Designing a minibinder against PurS

The binder covers a patch of bacterial PurS, a subunit of phosphoribosylformylglycinamidine synthase, where two loops meet neighboring helices and a strand. The surface mixes hydrophobic side chains with polar groups.

Target sequence: MSDTAATVTTITAKVFVTLKPSVFDPQGNTIGEALLSMGYGAVEDVRQGKYFELTVRAGSSDEARRLAEEIADRLLANPVIESYRVEVASDKDAA

Starting binder sequence: SALAREAARGMSEEEAEELAERIIEIMREMAEEIGSDVRLGGMTAEEYVERFKEQVEEIRKEVKDPEAFASFLIDYGAQFIDVLKIMLLIKRNQ

Backbone model:
């Protein structure tokens, strides 16, 4: 007997939202300057961002990723100044 | 952000420009109180305001949709205002 509940699982999609490279990051700037004054000259830049974890019911990692990308595009990232990327464990890796 | 997008929904070009002016005025009022003797991130409050204005002008050239423009103003402006608030705290604790 096929178990329909086993084909839909709870998957965590991680969404990383950052300012586009050309956009000045005022908060990252304050952190970067503090690091320079503390002697961490090897740090050339600091960019601050937002992190979200979406807990979703989906039949696959691909489905979870597509949903998270849609949500990020419509709600979590401001497309004028921000970029996003999504990480979801693949079905192959998710034993 | 979702809040910025909802706040910007339905804004006309005229309303978005008024919003830009209001946000910049808020920043100038903060910079006036902070003065030039407080620096954070190697910059004065006035320099933060000028960098924000420069980004607004660049985005104005690229984005013609007033809702998108207003949403940008709210999201990006909030990031600058957060820095300016810290600078105000520094000033007031001198």
């Amino acid at each position: 007997m096929s178990d329909t509940a086993a084909t839909v699982t709870t998957i965590t999609a991680k969404v990383f939202v950052t300012l586009k490279p050309s956009v000045f990051d005022p908060q990252g700037n304050t952190i970067g300057e503090a690091l320079l004054s503390m002697g961490y000259g090897a740090v050339e830049d600091v960019r601050q961002g937002k992190y979200f974890e979406l807990t979703v019911r989906a039949g696959s990692s691909d489905e979870a990723r597509r949903l998270a990308e849609e949500i990020a595009d419509r709600l979590l990232a401001n497309p004028v100044i921000e970029s996003y990327r999504v990480e979801v464990a693949s079905d192959k890796d998710a034993a | 952000s979702a809040l910025a997008r909802e706040a910007a929904r339905g804004m006309s070009e005229e309303e978005a420009e008024e919003l830009a002016e209001r946000i910049i005025e808020i920043m100038r009022e903060m910079a006036e109180e902070i003065g030039s003797d407080v620096r954070l991130g190697g910059m004065t409050a006035e320099e933060y305001v000028e960098r924000f204005k420069e980004q607004v002008e660049e985005i104005r050239k690229e984005v013609k949709d007033p809702e998108a423009f207003a949403s940008f103003l709210i999201d990006y402006g909030a990031q600058f205002i957060d820095v300016l608030k810290i600078m105000l705290l520094i000033k007031r604790n001198q």

All structures and outcomes here are model predictions, and experiments might show different effects. Each variant carries replacements in the binder and is compared with the reference, the best design so far.

The 94-residue starting binder is the first reference. Its helix 1 meets target Arg74 and Leu75, helix 3 reaches target Val23, Phe24 and Val80, and helix 4 spans target Pro26 and Asn78.

1. What does Q55P + F80M do in helices 3 and 4? Result: It is predicted to be very damaging. Binder Gln55 lies against target Val23 in the reference, and binder Phe80 against target Phe24 and Pro26, but the variant has no reliable placement. Proline may distort helix 3, and methionine may fit less well than a flat ring.

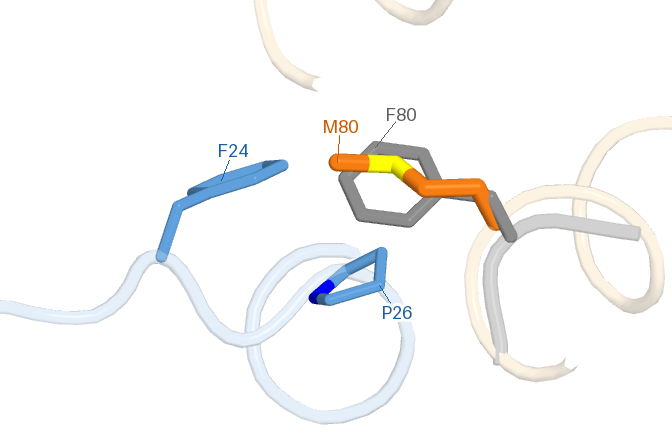
F80M beside target Phe24 and Pro26, with the old side chain gray, the new one orange and target residues blue. Each close-up shows one of several predicted models, with close polar atoms joined by dashes; the text follows the consensus of the predictions, so the two can differ.

2. How does R5K + V38I + Y48Q + D82T fare? Result: It underperforms badly in silico. Binder Lys5 keeps arginine's backbone hydrogen bonds but leaves target Pro79. Binder Gln48 only grazes target Pro26, whereas tyrosine covers target Phe24 and Pro26 and hydrogen-bonds to target Asn29, making this a likely culprit. Binder Thr82 settles against target Gln27, while binder Val83 leaves target Thr30.

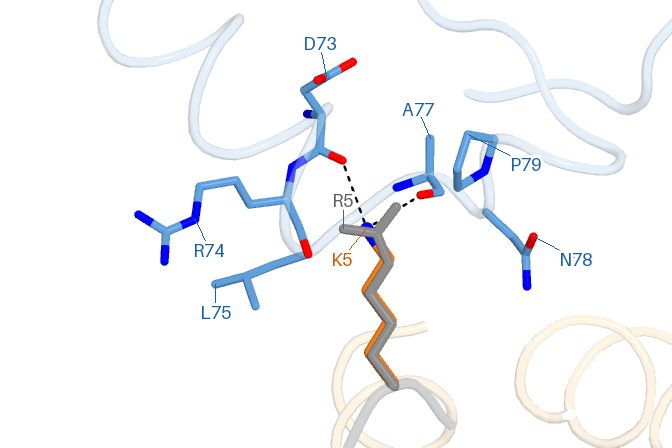
R5K near target Asp73, Arg74, Ala77 and Pro79.

3. What follows from R5P + F72W, in helices 1 and 4? Result: A much weaker binder is expected, and no dependable complex emerges. Proline cannot make binder Arg5's hydrogen bonds to the target backbone. Tryptophan may also be too large for binder Phe72's place against target Val80 and Ile81.

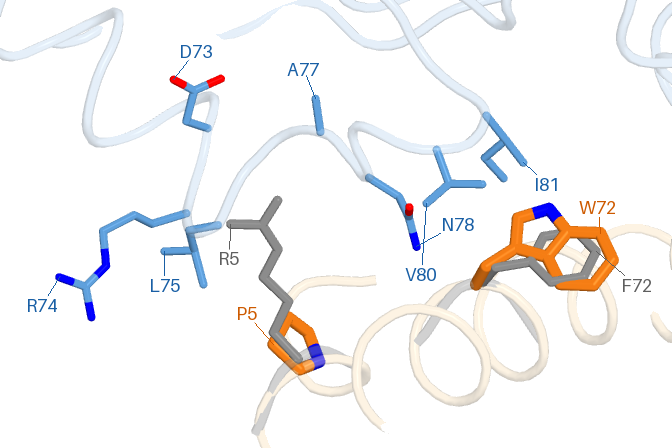
R5P + F72W with target Asp73, Arg74, Val80 and Ile81.

4. How does R5I + I59F + K61E + I90A compare? Result: It underperforms in silico. Binder Ile5 rests on target Leu75 but loses arginine's hydrogen bonds to the backbone of target Asp73, Arg74 and Ala77. That may outweigh the gain in helix 3, where binder Phe59 reaches target Ile81 as well as Val80. The other replacements lie off the interface.

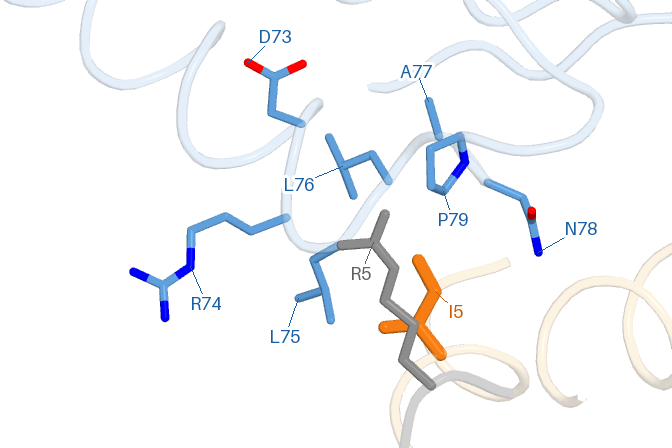
R5I near target Asp73, Arg74, Leu75 and Ala77.

5. What is the effect of E29R + Q79L, in helices 2 and 4? Result: The pair is predicted to be advantageous and becomes the reference. Binder Leu79 keeps glutamine's backbone hydrogen bond to target Gln27 and adds hydrophobic contact with target Leu19 and Pro26. This plausibly explains the gain, although binder Arg29, away from the target, could contribute indirectly.

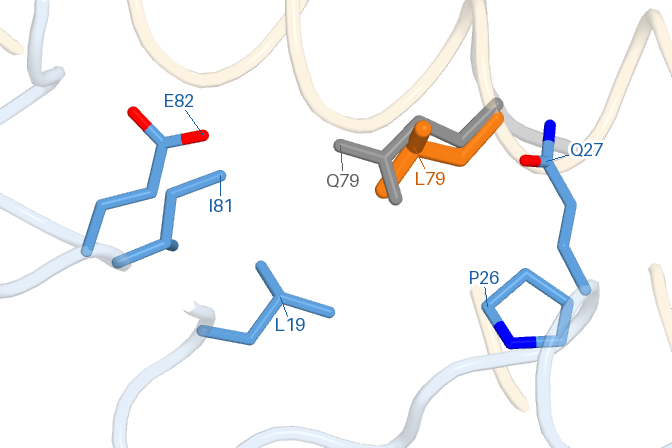
Q79L among target Leu19, Pro26 and Gln27.

6. What happens with S1A + A68M + S71V + F72K, at the N-terminus and in helix 4? Result: It underperforms severely in silico, and its position on the target is uncertain. Valine lacks the hydroxyl with which binder Ser71 hydrogen-bonds to target Asn78, and lysine would bring a charge to hydrophobic target Val80 and Ile81. Either could be costly.

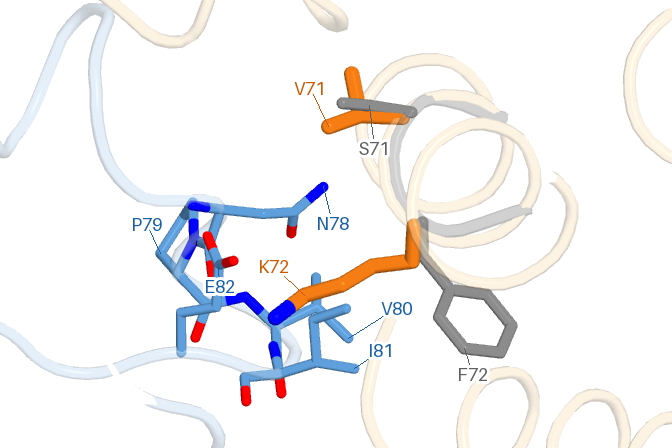
S71V + F72K laid onto the reference pose near target Asn78, Val80 and Ile81.

7. How does L40Q + G41R + R51L + F80M behave? Result: The set is predicted to be highly damaging and yields no credible pose. In the reference, the binder's loop sets Leu40 against target Thr30 and the Gly41 backbone against target Asn29, where arginine may not fit. Binder Arg51 and Phe80 both flank target Phe24, so several supports change at once.

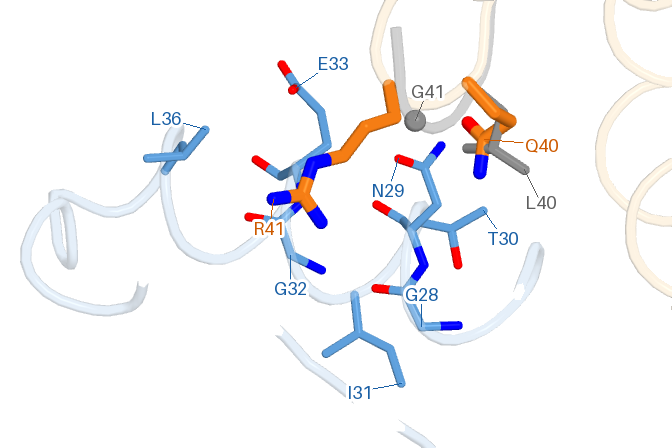
L40Q + G41R laid onto the reference pose near target Asn29, Thr30 and Glu33.

8. What does D75V + F80P do within helix 4? Result: This variant is expected to be a far weaker binder, and cannot be placed with confidence. Valine cannot reproduce binder Asp75's hydrogen bond to target Asn78. Proline removes the ring lying on target Phe24 and Pro26 and may bend the helix.

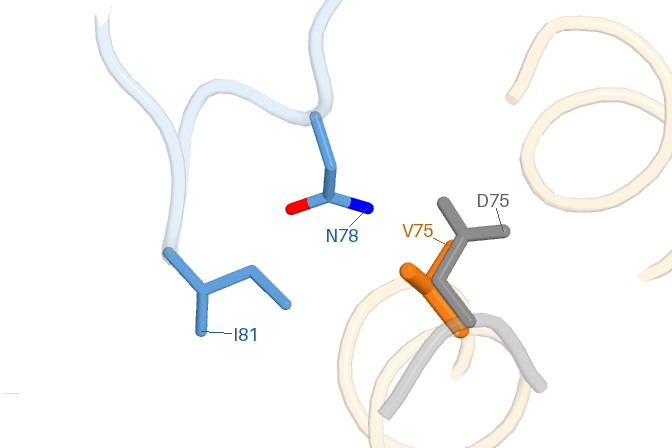
D75V beside target Asn78 and Ile81.

9. Where does D37S + K61E + A68K + L79M stand? Result: It underperforms the reference in silico. Binder Met79 still meets target Leu19 and Pro26 and adds target Asp25, but the backbone hydrogen bond to target Gln27 disappears. Binder Lys68, like alanine, only brushes target Val80, and the other replacements make no lasting contact.

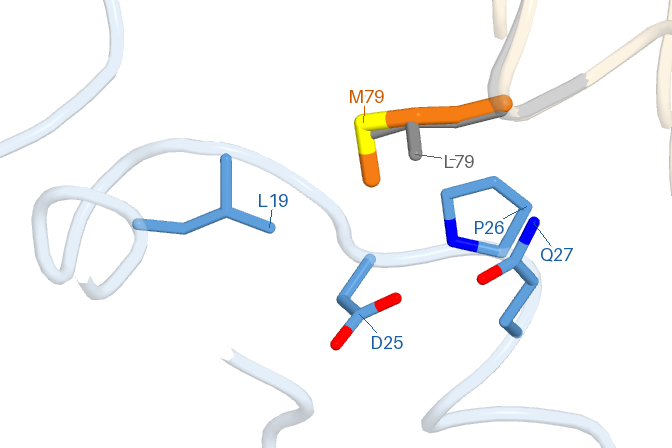
L79M with target Leu19, Asp25, Pro26 and Gln27.

10. What about A7L + V38I + A68K + L79M? Result: A weaker binder is expected. Here binder Met79 keeps leucine's contacts, including the hydrogen bond, so contacts do not explain the decline. Flexible methionine may fit less snugly than leucine, but A68K accompanies it both times and could equally be responsible.

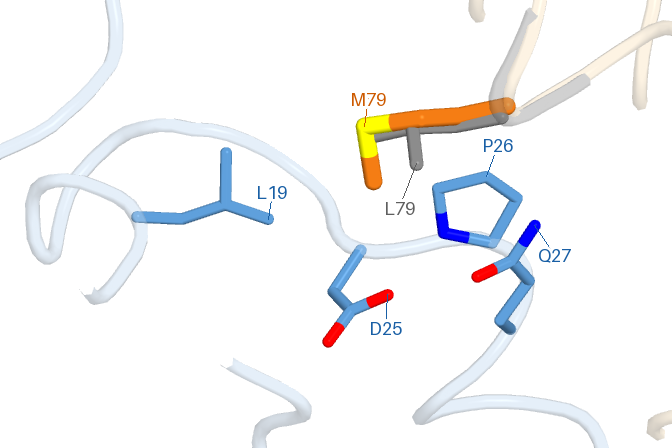
L79M beside target Leu19, Pro26 and Gln27.

11. How does G41S + G42W + V63L + L79R perform? Result: It is predicted to be damaging. New contacts appear: binder Ser41 and Trp42 engage target Glu33, and binder Arg79 forms a salt bridge with target Glu82. However, that arginine sits near positively charged target Lys50 and gives up target Pro26 and the backbone bond to target Gln27, which may outweigh the gains. Binder Leu63 stays on target Val80.

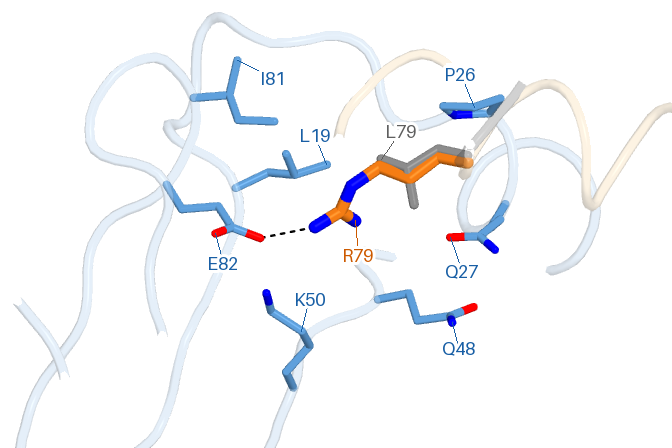
L79R among target Leu19, Gln27, Lys50 and Glu82.

12. What comes of E62A + F72T + A78D + D82P, in helices 3 and 4? Result: It outperforms the reference in silico and takes its place. Binder Thr72 retains phenylalanine's contact with target Val80 and Ile81 while also touching and hydrogen-bonding to target Asn78. Its methyl and hydroxyl seem suited to this mixed site, though no replacement is isolated. Binder Asp78 and Pro82 merely skim target Gln27, and binder Ala62 makes no steady contact. Binder Gln55 and Ile59 pick up target Val23 and Ile81, respectively, while helix 1 loses its hold on target Asp73 and Leu75.

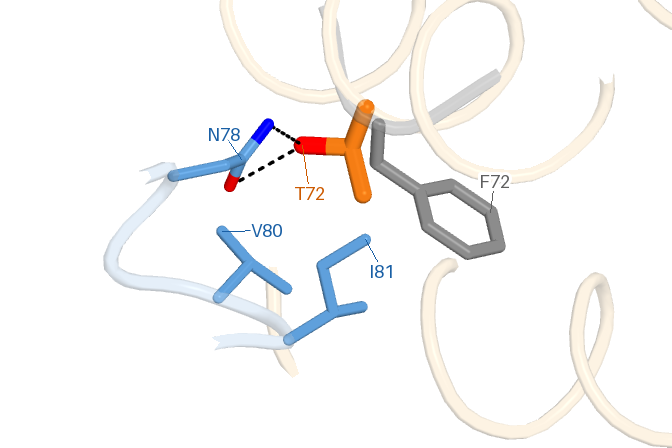
F72T beside target Asn78, Val80 and Ile81.

13. What does T72R + Y76F do in helix 4? Result: A far weaker binder is expected, with no trustworthy pose. Long, charged arginine may not fit binder Thr72's site. Phenylalanine also lacks the hydroxyl through which binder Tyr76 hydrogen-bonds to the backbone of target Phe24.

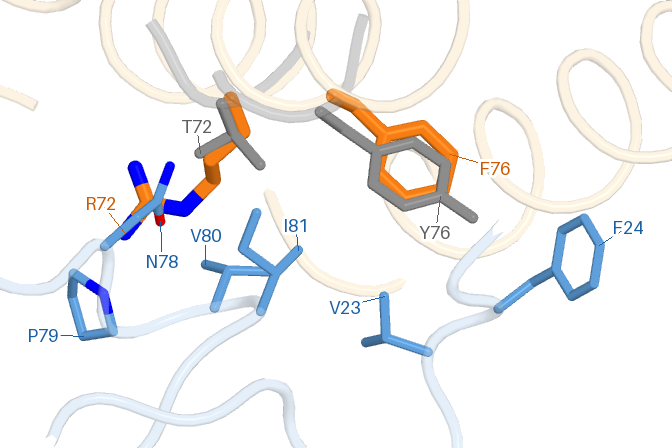
T72R + Y76F with target Val23, Phe24, Asn78 and Ile81.

14. How does Y48N + T72S + Y76I + D78N compare? Result: It underperforms by a wide margin in silico. Binder Ser72 keeps the hydrogen bond to target Asn78 but leaves target Val80 and Ile81. Binder Ile76 holds only target Ile81, and binder Asn48 scarcely reaches target Pro26. Binder Gln55 gains a bond to the target Phe24 backbone, but the smaller side chains probably leave too much hydrophobic surface uncovered.

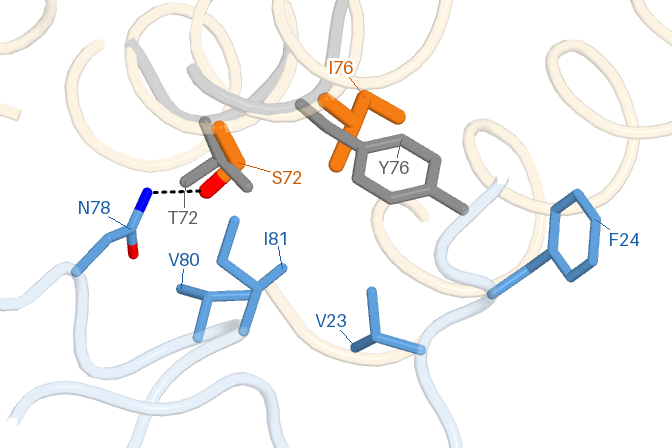
T72S + Y76I with target Val23, Phe24, Asn78, Val80 and Ile81.

15. What is the effect of A68L + I86V in helix 4? Result: The pair is predicted to be tolerated, with no clear change, and is not carried forward. Binder Leu68 gains contact with target Pro79 and Val80, perhaps offset by binder Ile59 leaving target Ile81. Binder Val86 stays clear of the target.

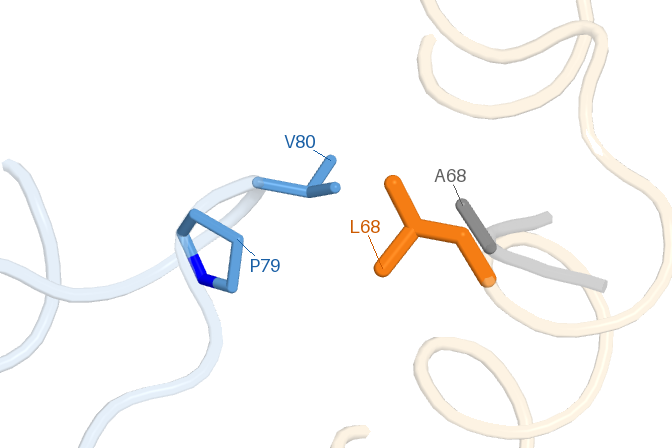
A68L beside target Pro79 and Val80.

16. How does R29E + V38I + K53E + T72F fare? Result: It is expected to be a weaker binder. Binder Phe72, the only replacement at the interface, touches target Val80 and Ile81 but not Asn78. Binder Ser71 resumes hydrogen bonding to target Asn78, while binder Gln55 and Ile59 lose target Val23 and Ile81. This supports threonine at position 72, although binder Arg29 is also reversed.

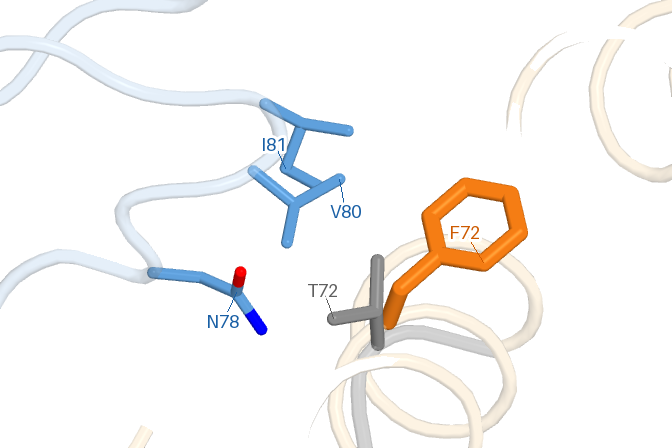
T72F beside target Asn78, Val80 and Ile81.

The best design is variant 12, which combines E29R + Q79L with E62A + F72T + A78D + D82P. It far outperforms the start in silico and has a confidently predicted interface.

Final binder sequence: SALAREAARGMSEEEAEELAERIIEIMRRMAEEIGSDVRLGGMTAEEYVERFKEQVEEIRKAVKDPEAFASTLIDYGDLFIPVLKIMLLIKRNQ

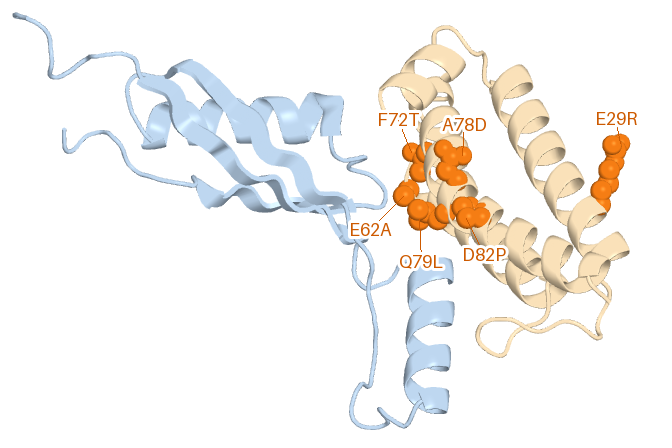
The final complex, with the target pale blue, the binder pale orange and side chains that differ from the start as orange spheres.

For this target, the predictions favor hydrophobic cover with well-placed hydrogen bonds. Around target Val23, Phe24 and Pro26, they favor aromatic binder residues: Tyr48 and Tyr76, which also form hydrogen bonds, and Phe80. Leucine suits binder position 79, against target Leu19 and Pro26. At target Asn78, Val80 and Ile81, compact Thr72 is the binder's preferred residue, supported by polar Asp75 and hydrophobic Ile59 and Val63. At the edges, the binder retains Arg5 against the target backbone, and Leu40, Gly41 and Val83 around target Asn29 and Thr30.

The predictions argue against shrinking the aromatic residues, putting long charged side chains at binder positions 72 or 79, and placing proline at contact-bearing helix positions, although it is accepted at peripheral position 82. Because replacements always come in groups, these preferences remain inferences.